Engineer: How does a nanobody grip a strand surface that mixes exposed hydrophobic side chains with charges of both signs? The target is a lipocalin-like domain-containing protein from Cyclobacteriaceae.

Target sequence: MNRLPLFILILGLFSCNLDGNETSPSTNISVAELTEDLVQNSGLRVVQFIEDGVDETSDYTGFIFNFSTDGRVTATRNDQVVSGTYRVFRDDGETELAMIFPANSVLNEFTDDWYFRGKTNNRITFEDDDPDDDLDRIVFEY

Starting nanobody: EVQLVESGGGLVQAGGSLRLSCVASGIISRNAFLAWYRQPPGNERDWVATIDDERTNYADSVKGRFTVSRDNAKNTLYLQMNSLEPEDTATYYCWDLRRKIWGQGTLVTVSS

In silico complex, binder last:
């Protein structure tokens, strides 16, 4: 009886990390946890903003973002205040941050569905999940 | 396939009121992120109001005058517009952010 091929298949199926699979940074975060991260901090700065593969971070330096439990988001820079709305939700196994800002505001380019991609102790990374477009990314720091 | 159909637009004098409706052909769930936008003549569409479950938010220009609401049993989104001003003249659209669909629009004209 040839048992060696069966054991090899079974061992291969149970051998996490043996085939060199790299676990990507976790993109699974609950709506409650991501919302808490956004709302609980005193303000979020933009430390990276990439649109269509172009680093536009310098356009947004100095804005402080505040997310409220009532669904309002405000961004303040010096005497500028831009008000918008946001929602955190799950869709197809992804946790997303949707933001809407007025079309005539400097933050119009933040109006989109942003997919959560990971966080550290003090940073949260979002990306636009359009496979036909160049990279779109926001990194908030708090 | 979900379609959104706006209605209730028309001609109204300044200071008047209108109520817009947006009827969905599919189910509007409690977790939908729905918005009213408007497009003034010769301008781009701009955000007016959003409703998220029971949270509502408004553009500064309409806050206190407009109220967004929904009736899930009727699959209908509403916009109550009070104290209308000539600058509120626009085609009003409903928008489902998650499905990325627009309605056809309903024209509101506010005369002085």

Analyst: It must cover nonpolar patches while leaving nearby polar groups with partners. All structures and outcomes here are computed, not measured: each effect rests on how a structure prediction model scores the interface. Numbering is sequential along each chain. Each step changes binder residues in the template, the best design so far.

Engineer: What about Ala32 to Ser, Asp52 to Asn and Arg98 to Lys? Ala32's backbone hydrogen-bonds to target Arg87, while Asp52 and Arg98 form salt bridges with target Arg87 and Asp91, respectively.

Analyst: Predicted affinity falls, and no reliable pose emerges. Asn gives up a charge without adding nonpolar packing, which may contribute.

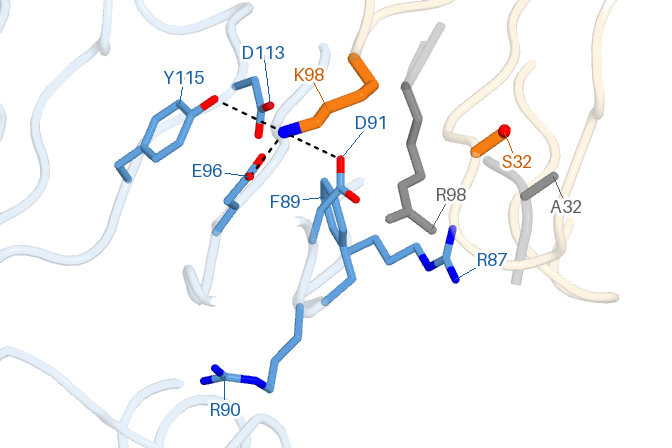
Arg98 to Lys and Ala32 to Ser near target Arg87 and Asp91, with old side chains gray, new ones orange and target residues blue. Dashes in these pictures mark polar contacts in a single prediction; the discussion ignores those that don't recur across predictions.

Engineer: And Ala59 to Thr with Leu97 to Asn? Ala59 has no lasting contact; Leu97, in CDR3, grazes target Ala98 and Asp113.

Analyst: Computed binding goes up sharply, making this the template. Asn97 hydrogen-bonds to the target's Met99 and Asp112 backbones and to Asp113, and packs against Ile100. Thr59 makes no steady contact, so the likelier cause is an amide satisfying polar groups that leucine cannot.

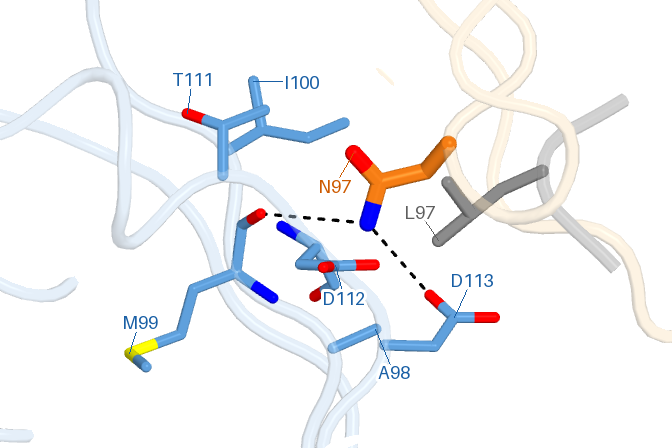
Leu97 to Asn beside target Met99, Asp112 and Asp113.

Engineer: Suppose Asp52 goes to Gln and Asn97 to Ile, altering the salt bridge to target Arg87 and those hydrogen bonds?

Analyst: That is far inferior by the score, with an uncertain pose. Isoleucine's side chain cannot hydrogen-bond, a plausible cost alongside the lost charge.

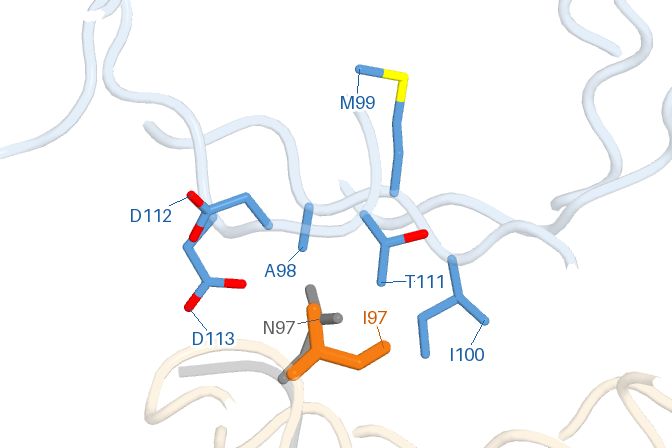
Asn97 to Ile, overlaid on the template's pose, near target Met99, Asp112 and Asp113.

Engineer: Phe33 to Tyr, Asp52 to Trp and Arg55 to Met? Phe33, in CDR1, lies against target Thr85, Tyr86, Arg87, Ala98 and Ile100. Asp52 pairs with target Arg87, and Arg55 bonds to the target's Thr69 backbone.

Analyst: Predicted affinity falls steeply, without a dependable pose. The added hydroxyl or bulky indole may fit poorly.

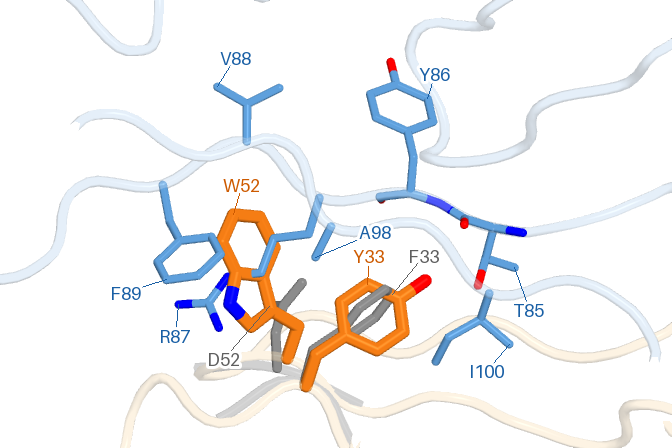
Phe33 to Tyr and Asp52 to Trp, overlaid on the template's pose, near target Arg87 and Ile100.

Engineer: How about Asp53 to Ile, Arg98 to Ile and Lys100 to Arg? They form salt bridges with target Arg87, Asp91 and Asp112, respectively.

Analyst: Computed binding goes down a long way. Arg100 pairs with target Asp113 instead, Ile53 loses steady contact, and Ile98 only brushes target Arg87. Removing the charge facing the target's acids probably hurts.

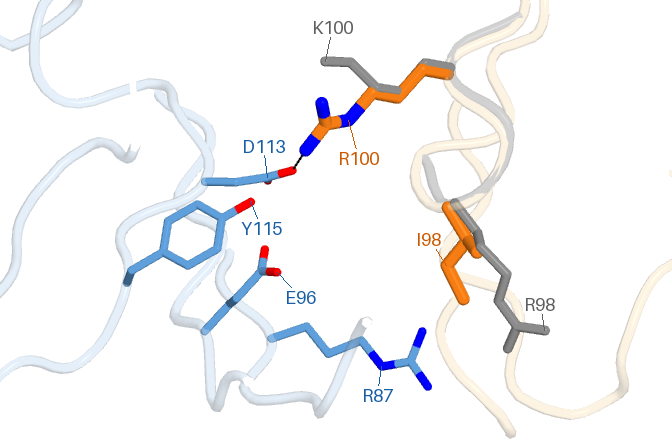
Arg98 to Ile and Lys100 to Arg near target Arg87 and Asp113, with the template overlaid on the new pose.

Engineer: Ala32 to Gly and Asn57 to Thr? Ala32 skims target Arg87; Asn57, in CDR2, bonds to the target's Asp70 backbone and rests on Thr85.

Analyst: By the score it is much inferior, and its placement is unclear. Threonine may not reach that backbone, and glycine may loosen CDR1.

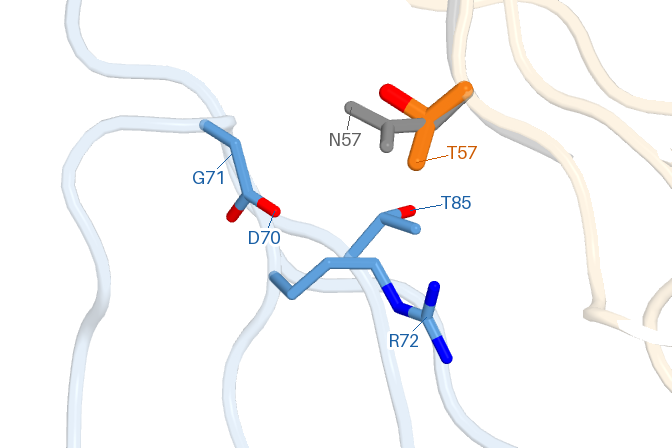
Asn57 to Thr, overlaid on the template's pose, near target Asp70 and Thr85.

Engineer: Take Thr50 to Ser and Asp53 to Tyr. Thr50 hydrogen-bonds to target Thr85 and packs against Ile100; Asp53 pairs with target Arg87.

Analyst: Predicted affinity falls heavily, leaving no trustworthy pose. Serine keeps the hydroxyl but lacks the methyl, so packing may suffer, though Tyr53 could equally be responsible.

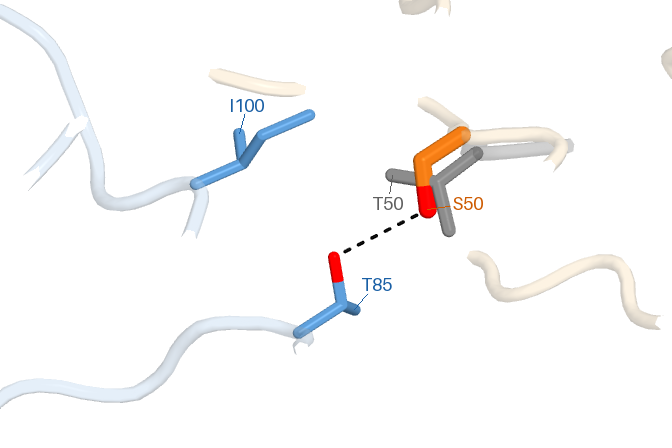
Thr50 to Ser beside target Thr85 and Ile100.

Engineer: What of Phe33 to Trp, Asn97 to Leu and Arg98 to Lys? Those residues meet the target's patch around Ile100, its Met99 and Asp112 backbones, and its Asp91, respectively.

Analyst: Computed binding goes down markedly. Trp33 covers the same patch, but Leu97 only packs on target Ile100, and Lys98 touches target Phe89 and Asp91 without a salt bridge. Lost polar pairing seems the likeliest reason.

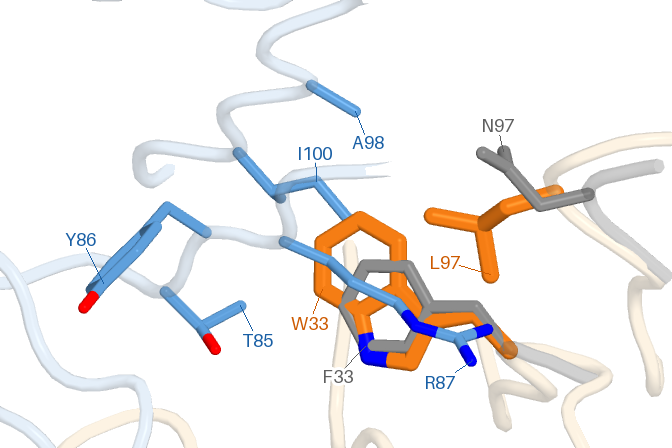
Phe33 to Trp and Asn97 to Leu near target Ala98 and Ile100, with the template overlaid on the new pose.

Engineer: Asp53 to Gln, Arg55 to Leu and Trp95 to Ile? Asp53 pairs with target Arg87, Arg55 contacts target Thr69 and Asp70, and Trp95 leans on target Ile100 and Thr111.

Analyst: It is inferior by the score, and docks differently. Leu55 settles on the patch around target Ile100, Gln53 just reaches target Arg87, and Ile95 loses steady contact. The new packing apparently fails to repay the losses.

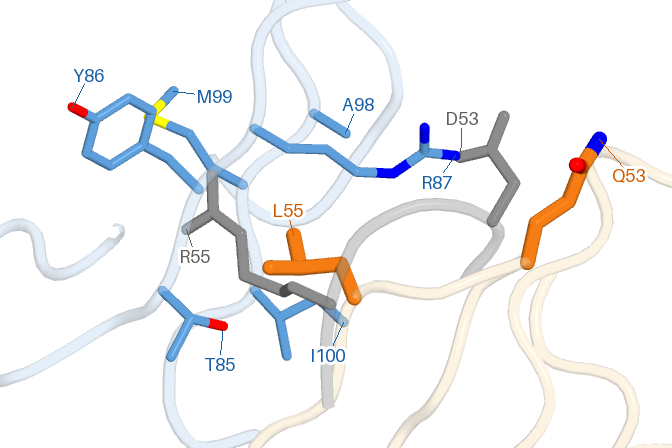
Arg55 to Leu and Asp53 to Gln near target Arg87 and Ile100, with the template overlaid on the new pose.

Engineer: Consider Arg30 to Ser, Asp52 to Phe and Thr59 to Asn. Only Asp52 has a steady partner, target Arg87.

Analyst: Predicted affinity rises, and this becomes the template. Phe52 packs against target Arg87 and Phe89, Ser30 stays clear, and Asn59 grazes target Arg72. Target Arg87 loses its bonds to binder Asn31 and Asp53 too, but gains hydrogen bonds to Asn57 and the Arg55 backbone. A ring against arginine and another aromatic plausibly outweighs the salt bridges, though Phe52 is not isolated.

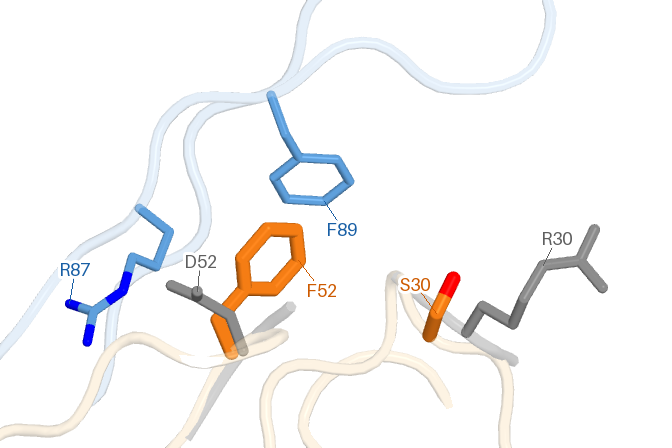
Asp52 to Phe and Arg30 to Ser, with target Arg87 and Phe89.

Engineer: Thr50 to Val, Asn57 to Tyr and Arg98 to Leu? Thr50 bonds to target Thr85, and Asn57 to target Asp70 and Arg87. Arg98 now engages target Asp91, Glu96, Asp113 and Tyr115.

Analyst: Computed binding goes down severely, with no convincing pose. Valine and leucine cannot supply those polar bonds, and tyrosine may be too large.

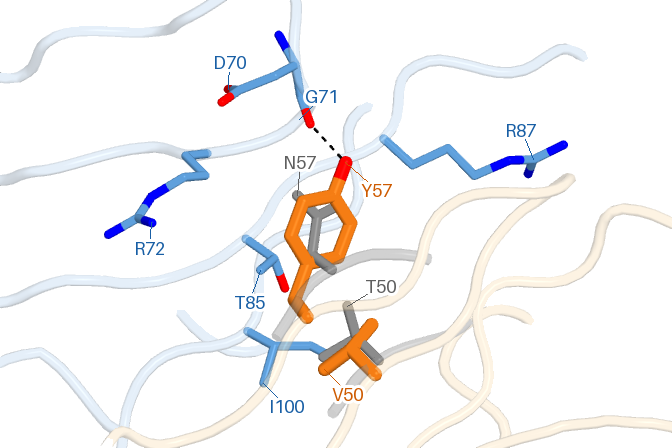
Asn57 to Tyr and Thr50 to Val near target Asp70, Thr85 and Arg87.

Engineer: And Phe33 to Tyr, Phe52 to Ile and Tyr58 to Arg? The phenylalanines flank target Arg87, and Tyr58's backbone bonds to target Arg72.

Analyst: The variant is far inferior by the score, its pose unresolved. Isoleucine lacks a flat ring, and Arg58 might repel target Arg72.

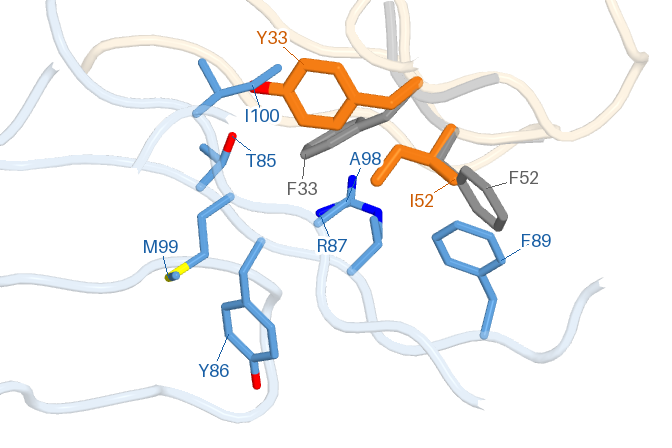
Phe33 to Tyr and Phe52 to Ile, overlaid on the template's pose, near target Arg87 and Phe89.

Engineer: Asn31 to Arg, Phe52 to Arg and Arg98 to Pro? Asn31 contacts target Phe89 and Asp91, Phe52 covers target Arg87 and Phe89, and Arg98 meets the acidic cluster.

Analyst: Predicted affinity falls greatly, and no firm pose appears. Arg52 would face a like charge, while proline removes the salt bridges and could distort CDR3.

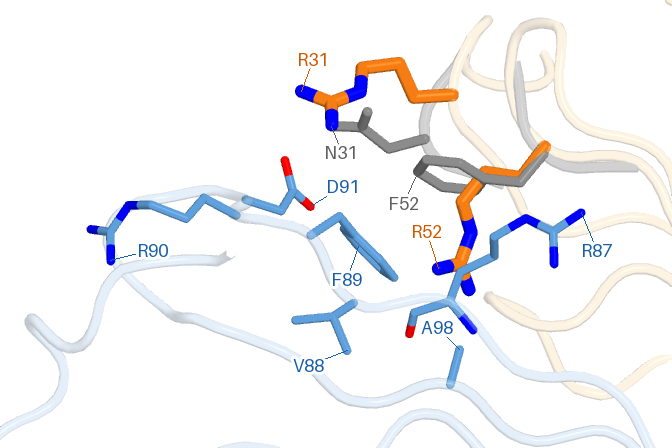
Phe52 to Arg and Asn31 to Arg, overlaid on the template's pose, near target Arg87, Phe89 and Asp91.

Engineer: What happens with Thr50 to Gln and Arg98 to Lys, which face target Thr85 and the acidic cluster?

Analyst: Computed binding goes down substantially, and the docking is doubtful. Glutamine may crowd a snug position; lysine may span the acids less well.

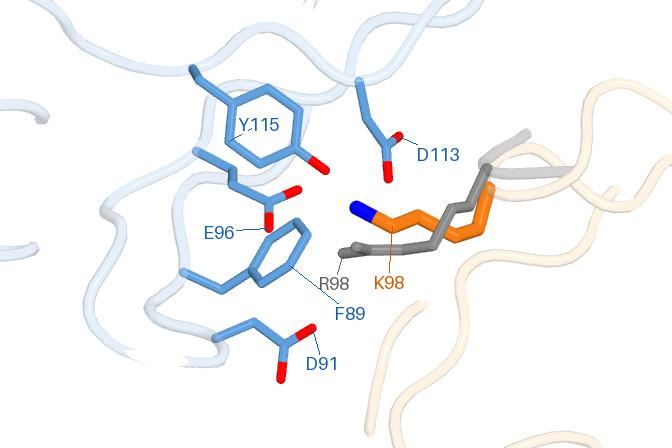
Arg98 to Lys, overlaid on the template's pose, near target Asp91, Glu96 and Asp113.

Engineer: Phe33 to Trp, Phe52 to Arg and Tyr58 to Asp? These sit at target Ile100, Arg87 and Arg72, respectively.

Analyst: It proves much inferior by the score, with no settled pose. Repulsion between binder Arg52 and target Arg87 is again a candidate.

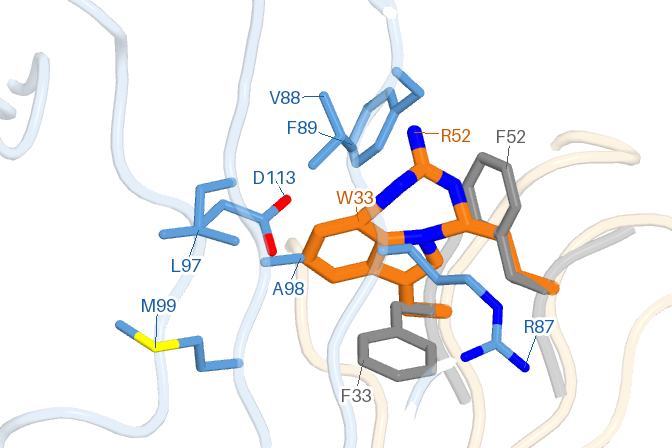
Phe33 to Trp and Phe52 to Arg, overlaid on the template's pose, near target Arg87 and Phe89.

Engineer: Ser30 to Asp, Asn59 to Ala and Arg98 to Lys? Ser30 has no steady partner, Asn59 brushes target Arg72, and Arg98 bridges the target's acids.

Analyst: Predicted affinity falls sharply. Yet Lys98 keeps the salt bridges and the bond to target Tyr115. Asp30 and Ala59 lack steady contacts, and binder Trp47 leaves target Ser83. These contacts do not explain so large a drop.

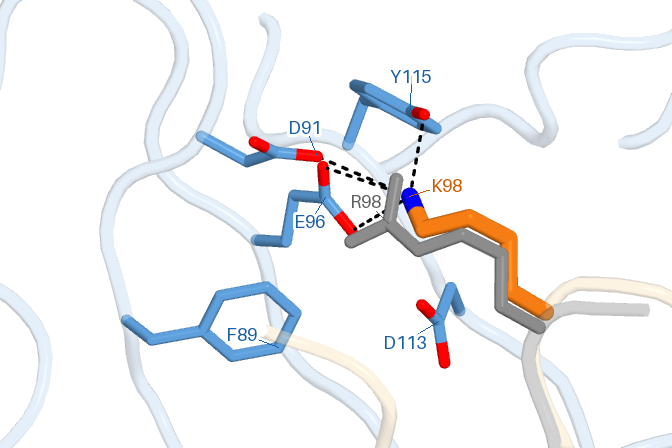
Arg98 to Lys beside target Asp91, Glu96, Asp113 and Tyr115.

Engineer: Which design comes out best?

Analyst: The template carrying Arg30 to Ser, Asp52 to Phe, Ala59 to Asn by way of Thr, and Leu97 to Asn. It is far superior to the start by the score, with a confidently predicted interface.

Final nanobody: EVQLVESGGGLVQAGGSLRLSCVASGIISSNAFLAWYRQPPGNERDWVATIFDERTNYNDSVKGRFTVSRDNAKNTLYLQMNSLEPEDTATYYCWDNRRKIWGQGTLVTVSS

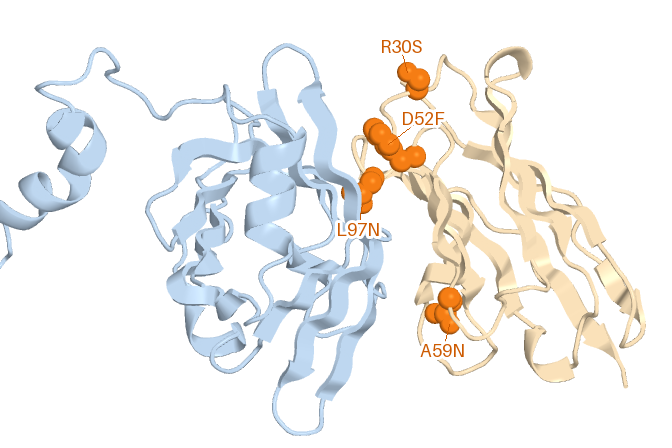
The final complex, target pale blue and binder pale orange, with side chains that differ from the start as orange spheres.

Engineer: So what does this target want?

Analyst: The predictions favor an aromatic core: binder Phe33, Tyr37, Trp47 and Trp95 around target Ile100, with Phe52 against target Arg87 and Phe89. They also favor compact polar side chains, with Thr50 at target Thr85, Asn57 by target Asp70 and Arg87, and Asn97 at the target's Met99 and Asp112 backbones. Binder Arg98 and Lys100 complement the acidic edge.

They disfavor nonpolar residues at binder positions 97 and 98, arginine at 52, larger rings at 33, and replacing Thr50 or Asn57. Even Lys98 appears only in inferior designs. Because changes always come in groups, each individual preference remains an inference.